The starting design was an 85-residue helical minibinder set against an acyl carrier protein from Nocardia, which it met mainly with its third and fourth helices.

Target sequence: HPVDPEPTPPGTATPEPLIATIRRIVAATVGIPAESIPPTADFNDLGLSSLLAIELRRALETRLSIAISTAELFRHPTVAALGAALSDRVAAVDSEEAS

Starting binder sequence: RRFRFNLEALERLGKLLDRGDAEELSTAFRDVVRAFDFDDDDDDDDEDEIIEALDRFLSLAYRYLAKTSDISDEELDRLFDALLA

A model of the two together, with the target as the first chain:
Amino acid sequence: HPVDPEPTPPGTATPEPLIATIRRIVAATVGIPAESIPPTADFNDLGLSSLLAIELRRALETRLSIAISTAELFRHPTVAALGAALSDRVAAVDSEEAS
Amino acid sequence: RRFRFNLEALERLGKLLDRGDAEELSTAFRDVVRAFDFDDDDDDDDEDEIIEALDRFLSLAYRYLAKTSDISDEELDRLFDALLA
Repeated sequence: HPVDPEPTPPGTATPEPLIATIRRIVAATVGIPAESIPPTADFNDLGLSSLLAIELRRALETRLSIAISTAELFRHPTVAALGAALSDRVAAVDSEEAS
Repeated sequence: RRFRFNLEALERLGKLLDRGDAEELSTAFRDVVRAFDFDDDDDDDDEDEIIEALDRFLSLAYRYLAKTSDISDEELDRLFDALLA
């Protein structure tokens, strides 16, 4: 039984949905549960190799519909830092027609 | 470990390395080529060795080639995407 329509959505002003999305994709790429990934954990400490970083970049580009470089993952090596770095870019694409 | 080696991309990469004066990177490249040759045997004799050689090479390539200004971050991503496709 699905619940009746309309759970009350909270007012969200931060990039928490982006953070959760990035965390889930990182988890899938590395092969660990998303709950094991604090937003401040360094990707190297999670086992993200350079090969897996390329796969993570591809998955993020596909999910978020933005262009991402692998070097950005090295510069922003946590879920929180990457989310902050991508936040404006994701918002700009969502505001414009995604094409 | 979803990768497929593109031999033409490997040869293009070898030419870039020769221009770049990167002996450590060239050594890592040779290790990848040698590991790739063993991968042709169908069975996984040294699967971990192949992955480690590739990972070491990719790490050095992103650091070195992106800094030499011979290739941009985007071109480097495209090259490695082709290599792994």

On the binder's third helix, Leu54 and Leu58 lay against target Leu51, with Leu58 also reaching Ser50 and Ile54. Binder Asp55 hydrogen-bonded to the backbone of target Ser50 and Leu51, and binder Tyr62 rested on target Thr70 and Phe74. From the fourth helix, Asp77 and Asp81 paired with target Arg57, and Asp81 also with Arg58. All structures and effects on binding described here were computed with a model, and none was measured. Each design was made from the best one so far, called the reference, and compared with it.

The first design changed Leu58 to Ile, at the position covering target Ser50, Leu51 and Ile54. It came out ahead in the prediction and became the reference. Isoleucine kept the same partners, while binder Asp73 gained a contact with target Ala71. The two side chains are equal in size, so the earlier branch of isoleucine may simply have fitted this surface better.

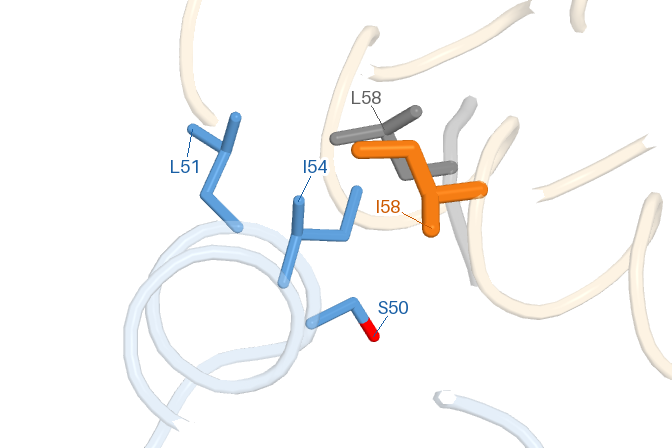
Leu58 to Ile beside target Ser50, Leu51 and Ile54, with the old side chain in gray, the new one in orange and target residues in blue. The close-ups each come from a single predicted structure, whose polar contacts are dashed; a bond that most other predictions lack is treated as absent in the text.

Binder Tyr62, now lying across target Thr70, Ala71 and Phe74, was next changed to Met. The modelled interaction got weaker, and tyrosine was kept. Methionine still reached Ala71 and Phe74 but not Thr70, and binder Asp73 lost its contact with Ala71. A new hydrogen bond from binder Ser59 to target Ser50 apparently could not make up for the broad aromatic ring.

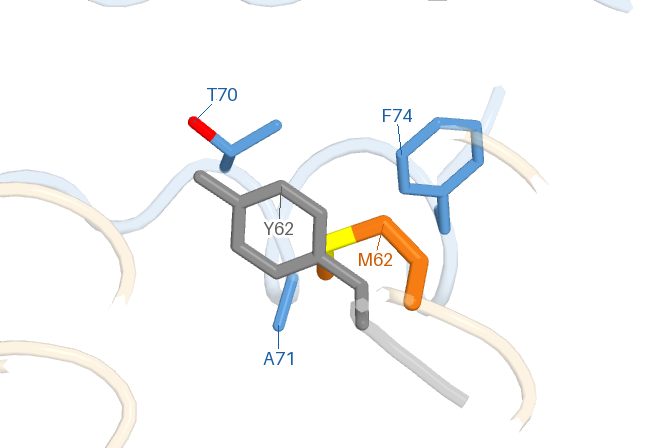
Tyr62 to Met, with target Thr70, Ala71 and Phe74.

Leu54 to Phe enlarged a binder residue that only grazed target Leu51. The mutation was computed to be strongly unfavorable and was dropped. The model could no longer place the binder reliably, perhaps because a rigid ring did not fit the space that leucine occupied.

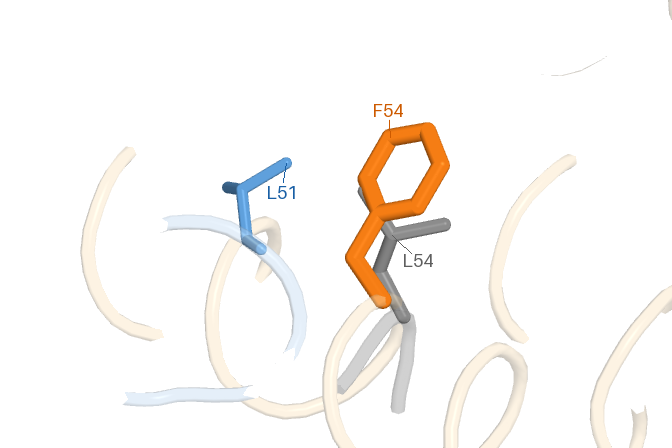
Leu54 to Phe, near target Leu51.

Glu74 to Arg reversed a charge on the binder's fourth helix, at a position with no lasting target contact. The prediction was essentially unchanged, and the reference stood. Arginine found no steady partner either, which probably explains why the charge mattered so little.

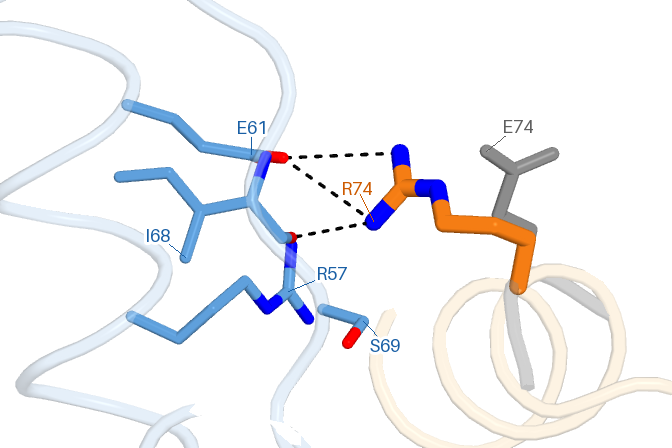
Glu74 to Arg, with target Arg57, Glu61, Ile68 and Ser69.

Asp55 to Leu, Asp73 to Lys and Leu84 to Phe were then combined. In the reference, Asp55 hydrogen-bonded to target Ser50, Asp73 formed a salt bridge with target Arg75, and Leu84 brushed target Leu51 and Ile54. This design fell far behind in the prediction and was set aside, with no dependable pose. Leucine cannot accept the hydrogen bonds of aspartate, and lysine would face a like charge, but the effects could not be separated.

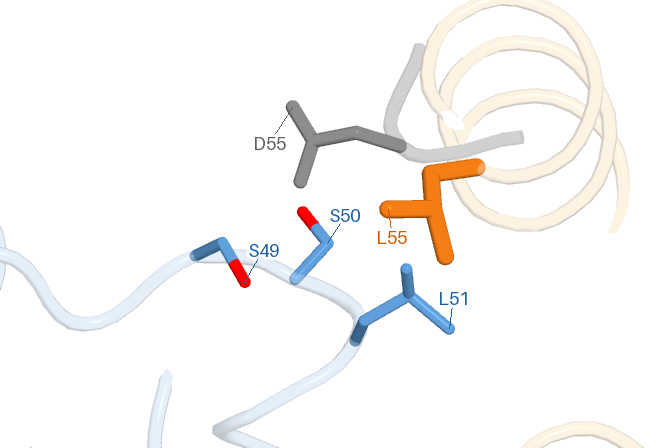
Asp55 to Leu at target Ser49, Ser50 and Leu51, with the variant laid onto the reference pose.

Another design joined Ile51 to Val, Leu54 to Tyr and Phe80 to Gln. The first two binder residues lay at the margin of target Leu51, while Phe80 pressed on target Ile54. Together the mutations were predicted to destabilize the complex severely, and none was retained. No clear binding arrangement emerged. Lost nonpolar cover and crowding at binder position 54 were both plausible causes.

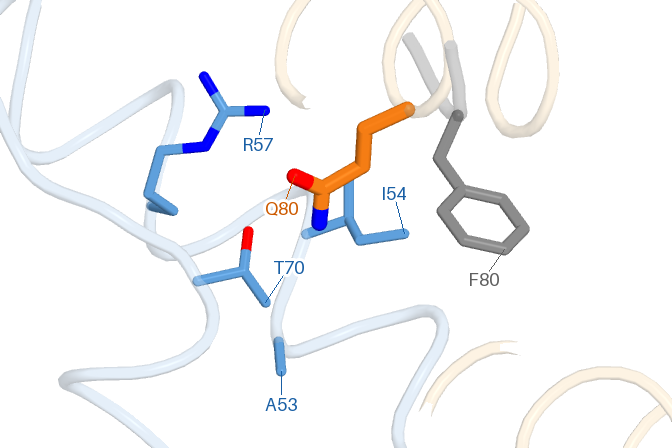
Phe80 to Gln among target Ala53, Ile54, Arg57 and Thr70, with the variant superimposed on the reference pose.

Leu54 to Tyr was also made alone, replacing the light touch of leucine on target Leu51. It too came out far behind in the prediction, with the binder's position uncertain, and was discarded. This mutation was therefore enough by itself to cause a large loss. Since phenylalanine had behaved alike, the ring was a likelier culprit than the hydroxyl.

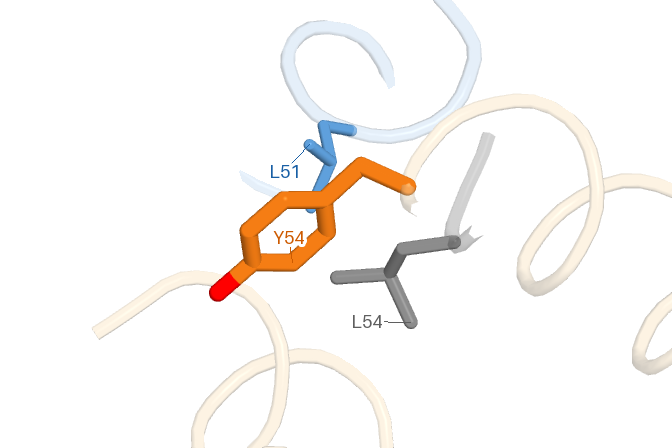
Leu54 to Tyr near target Leu51, with the variant laid onto the reference pose.

Asp77 to Ala removed a binder carboxylate that formed a salt bridge with target Arg57 and hydrogen-bonded to both the backbone and side chain of target Thr70. The modelled interaction got much weaker, so aspartate stayed. The binder had no well-defined placement without it. A methyl group can supply neither the charge nor the hydrogen bonds, which suggested that Asp77 anchored the fourth helix.

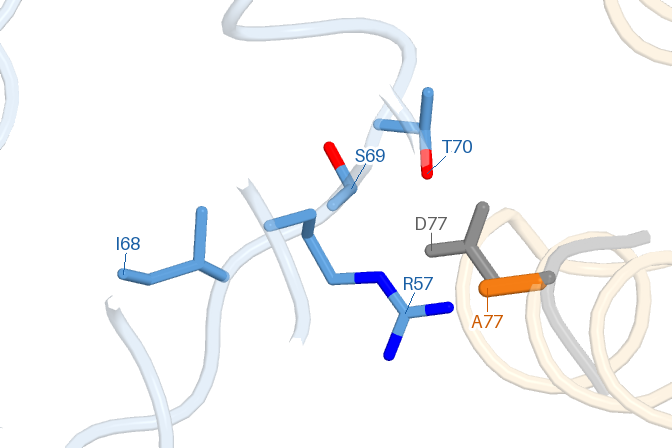
Asp77 to Ala beside target Arg57, Ile68, Ser69 and Thr70, with the variant overlaid on the reference pose.

Phe3 to Tyr, Thr68 to Gln and Leu84 to Val all fell in loop regions of the binder. Phe3 rested on target Leu51, Thr68 had no regular partner, and Leu84 skimmed target Leu51 and Ile54. The set was computed to be favorable and gave the new reference. Tyr3 kept the Leu51 contact and also reached target Glu55, forming a hydrogen bond that phenylalanine's side chain could not. Val84 settled against Leu51, with its backbone hydrogen-bonded to target Arg58, while Gln68 remained uninvolved. Either new hydrogen bond could have helped, but no mutation was tested alone.

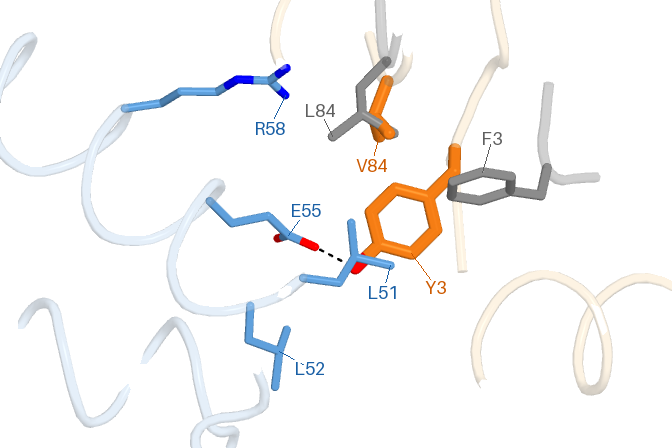
Phe3 to Tyr and Leu84 to Val, with target Leu51, Leu52, Glu55 and Arg58 and the old binder laid onto the new pose.

At the binder's C-terminus, Ala85 to Gln lengthened a residue that only just reached target Arg58. The mutation was predicted to stabilize the complex greatly and was carried forward. Glutamine made equally slight contact with Arg58, so the contacts did not explain the gain.

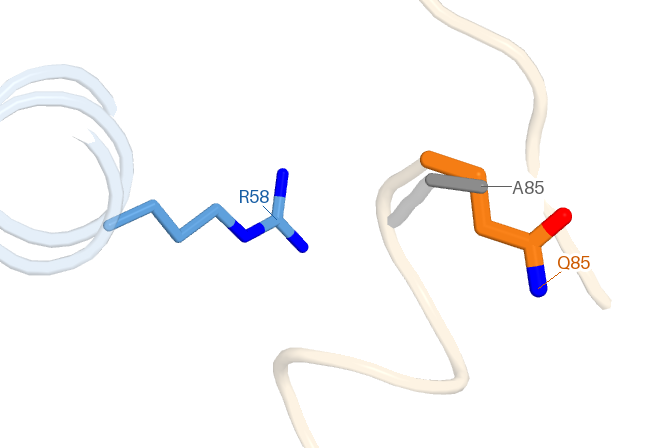
Ala85 to Gln, near target Arg58.

Ile58 to Thr, Tyr62 to Asn and Asp81 to Phe altered the middle of the interface and one of its charges. Ile58 covered target Ser50, Leu51 and Ile54, Tyr62 lay on target Thr70 and Phe74, and Asp81 bridged target Arg57 and Arg58. The combination was computed to be highly unfavorable and was not kept. The model found no convincing pose. Polar groups had replaced packing side chains and a hydrophobic ring had replaced a charge, so any of these mismatches could have contributed.

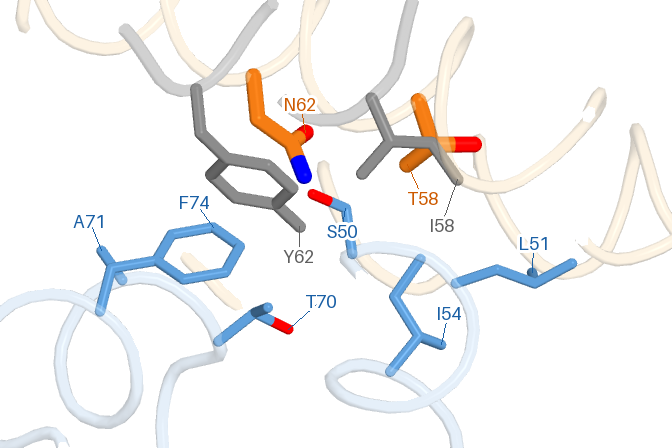
Ile58 to Thr and Tyr62 to Asn against target Ser50, Leu51, Ile54, Thr70, Ala71 and Phe74, with the variant laid onto the reference pose.

The next design carried Tyr3 to Phe, Asp55 to Leu and Asp81 to Glu. Tyr3 had hydrogen-bonded to target Glu55, Asp55 to target Ser49 and the backbone of Ser50 and Leu51, and Asp81 had paired with target Arg57 and Arg58. The prediction put it far behind the reference, which stood, and left its placement unresolved. Glutamate preserved the charge and Phe3 had been tolerated earlier, so suspicion fell on Leu55, without proof. Aspartate is well suited to capping the exposed backbone NH groups at the start of a helix, where target Ser50 and Leu51 sit.

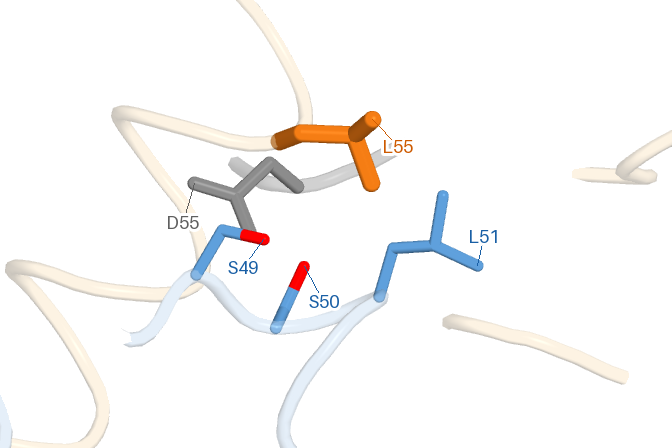
Asp55 to Leu, with target Ser49, Ser50 and Leu51.

Ser59 to Tyr, Tyr62 to Met and Phe80 to Trp redistributed the binder's aromatic bulk. Ser59 had scarcely met target Ser50, Tyr62 lay on target Thr70 and Phe74, and Phe80 on target Ile54. The modelled interaction became far weaker, and the design was abandoned. The binder adopted a different pose, with Tyr59 spread over target Asn44, Leu48, Ser49, Ser50, Ala53 and Phe74. Trp80 reached target Ser50, Ile54, Thr70 and Phe74, and Met62 held only Phe74. The larger rings may have gained their contacts by displacing a better overall fit.

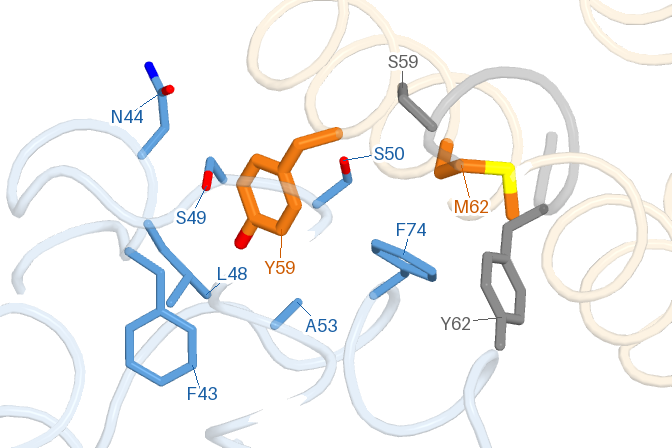
Ser59 to Tyr and Tyr62 to Met, with target residues including Asn44, Leu48, Ser50 and Phe74.

Ile58 to Val and Ser59 to Gly came with Asp73 to His. Ile58 sat on target Ser50, Leu51 and Ile54, Ser59 was at the edge of Ser50, and Asp73 paired with target Arg75. A large destabilization of the complex was predicted, and the reference was retained. The pose was uncertain. Thinner packing, a helix loosened by glycine and the loss of a salt bridge were all possible reasons.

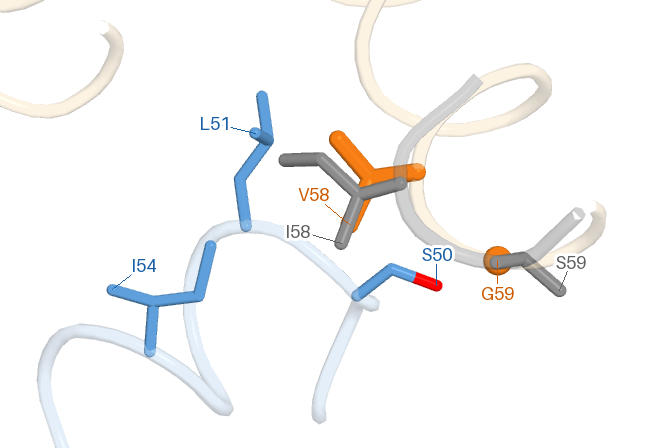
Ile58 to Val and Ser59 to Gly, beside target Ser50, Leu51 and Ile54.

Ala66 to Met extended a residue on the binder's third helix that had no consistent target contact. It was computed to be very unfavorable, and alanine remained. Methionine did reach target Ala71 and Arg75, but binder Asp55 lost its hydrogen bond to target Ser49. Bulk at one end of the interface may have disturbed the seating at the other.

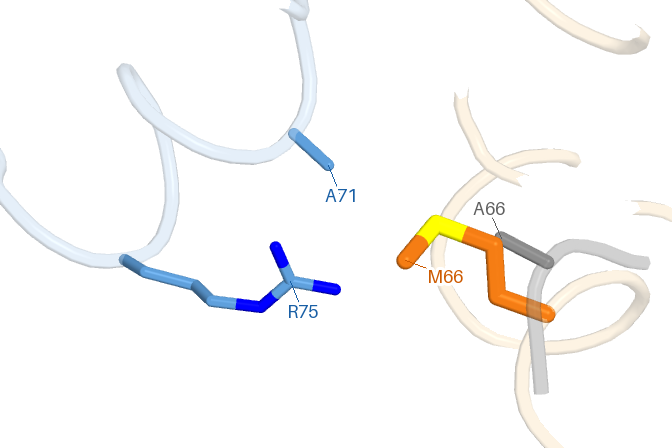
Ala66 to Met, with target Ala71 and Arg75.

Asp55 to Gln, Asp73 to Lys and Asp81 to Gly replaced the binder's carboxylates at target Ser49 to Leu51, at Arg75, and at Arg57 and Arg58, respectively. The design trailed far behind in the prediction and went no further. It lacked a reliable pose, consistent with a need for negative charge against this face, although no single aspartate could be blamed.

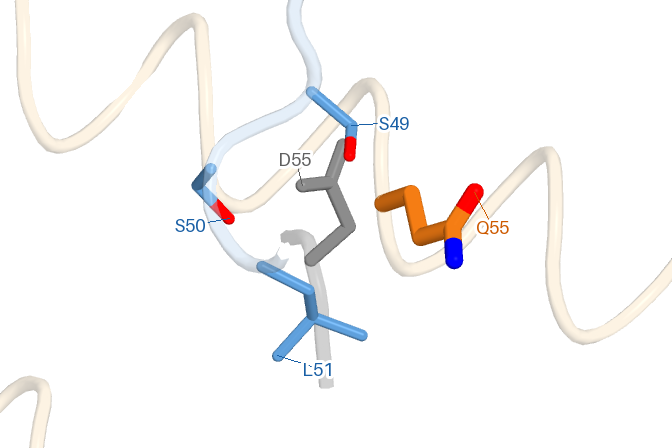
Asp55 to Gln, with target Ser49, Ser50 and Leu51.

Phe80 to Leu shortened the binder side chain resting on target Ile54. The modelled interaction weakened sharply, so phenylalanine was kept. Leucine hardly reached Ile54, binder Tyr3 no longer lay against target Glu55, and the hydrogen bond from binder Asp55 to target Ser49 disappeared. Hydrophobicity alone seemed insufficient without the reach of the ring.

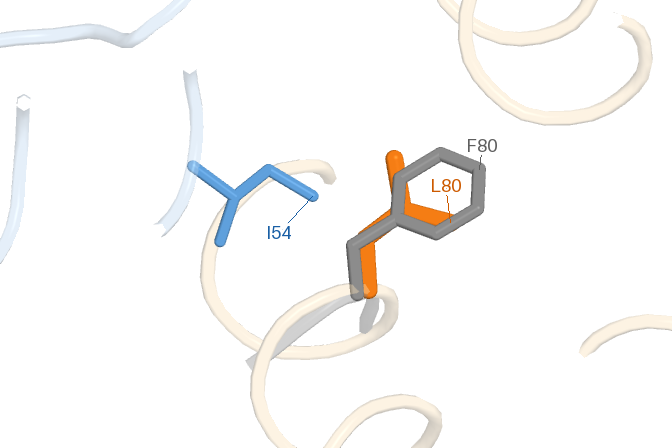
Phe80 to Leu, beside target Ile54.

Phe36 to Ser changed a residue on the binder's second helix that made no sustained contact with the target. The mutation was predicted to destabilize the complex markedly and was not adopted. Serine also stayed clear of the target, yet binder Asp55 lost its bond to target Ser49, while binder Leu54 gained contact with target Leu51. The effect was presumably indirect, perhaps because Phe36 supported the binder's own fold.

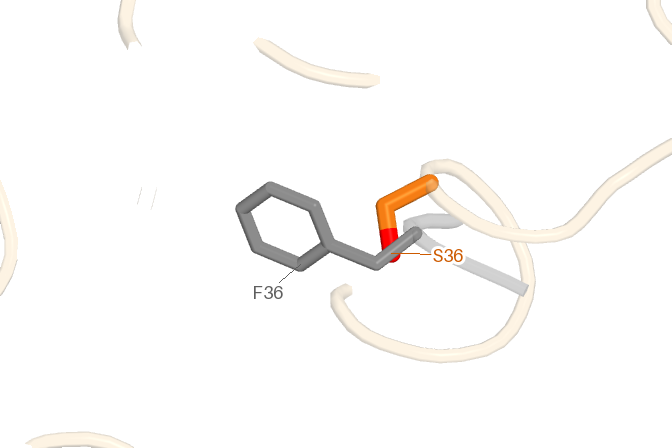
Phe36 to Ser, with no target residue close enough to be drawn.

Tyr62 to Met was made again in the current reference, where the ring covered target Thr70 and Phe74. This time it came out far behind in the prediction, and tyrosine again stayed. Methionine touched only Phe74 and the pose shifted. Binder Tyr3 left target Glu55 for Ile54, and binder Ile51 lost target Leu51, although binder Asp55 added contacts with target Ser50 and Leu51. The ring's span to Thr70 probably helped hold the whole binder in register.

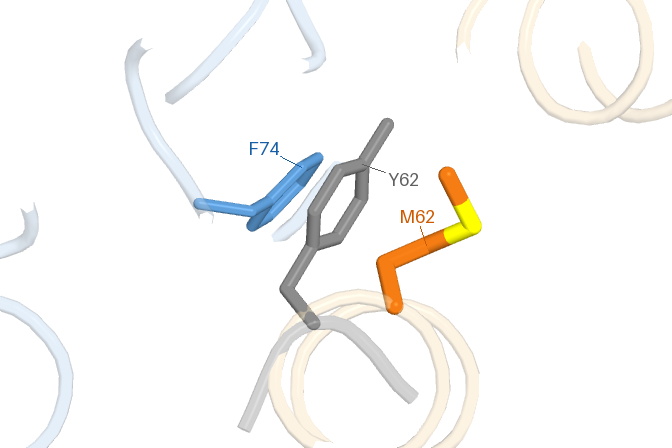
Tyr62 to Met near target Phe74, with the old binder laid onto the new pose.

The best design overall was the one completed by Ala85 to Gln, which also carried Phe3 to Tyr, Leu58 to Ile, Thr68 to Gln and Leu84 to Val. It came out far ahead of the starting design in the prediction, and its interface was modelled with confidence.

Final binder sequence: RRYRFNLEALERLGKLLDRGDAEELSTAFRDVVRAFDFDDDDDDDDEDEIIEALDRFISLAYRYLAKQSDISDEELDRLFDALVQ

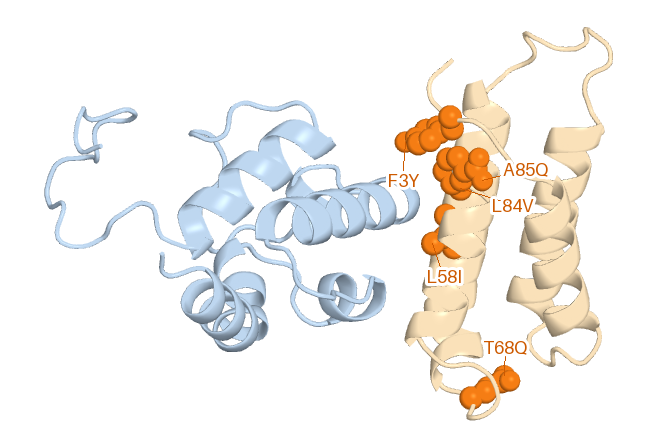
The final complex, with the target in pale blue, the binder in pale orange and the side chains that differ from the start as orange spheres.

For this target, the predictions favored a closely fitted nonpolar center bordered by acidic side chains. Target Leu51 and Ile54 were covered by binder Ile58, Phe80, Ile51 and Val84, while binder Tyr62 spanned target Thr70 and Phe74. Isoleucine was preferred to leucine at position 58, and the aromatic rings at 62 and 80 to methionine and leucine, respectively. Among the binder's acids, Asp77 at target Arg57 and Thr70 had the clearest support. Asp55 at target Ser49 to Leu51, Asp73 at Arg75 and Asp81 at Arg57 and Arg58 also appeared worth keeping, though they were replaced only in combinations. At the rim, binder Arg2 and Tyr3 met target Glu55, and glutamine was favored at binder position 85 for reasons that remained unclear. The predictions argued against aromatic rings at binder position 54, methionine at 66, removal of the interface carboxylates, and a small polar residue in place of Phe36, even though it lay away from the target.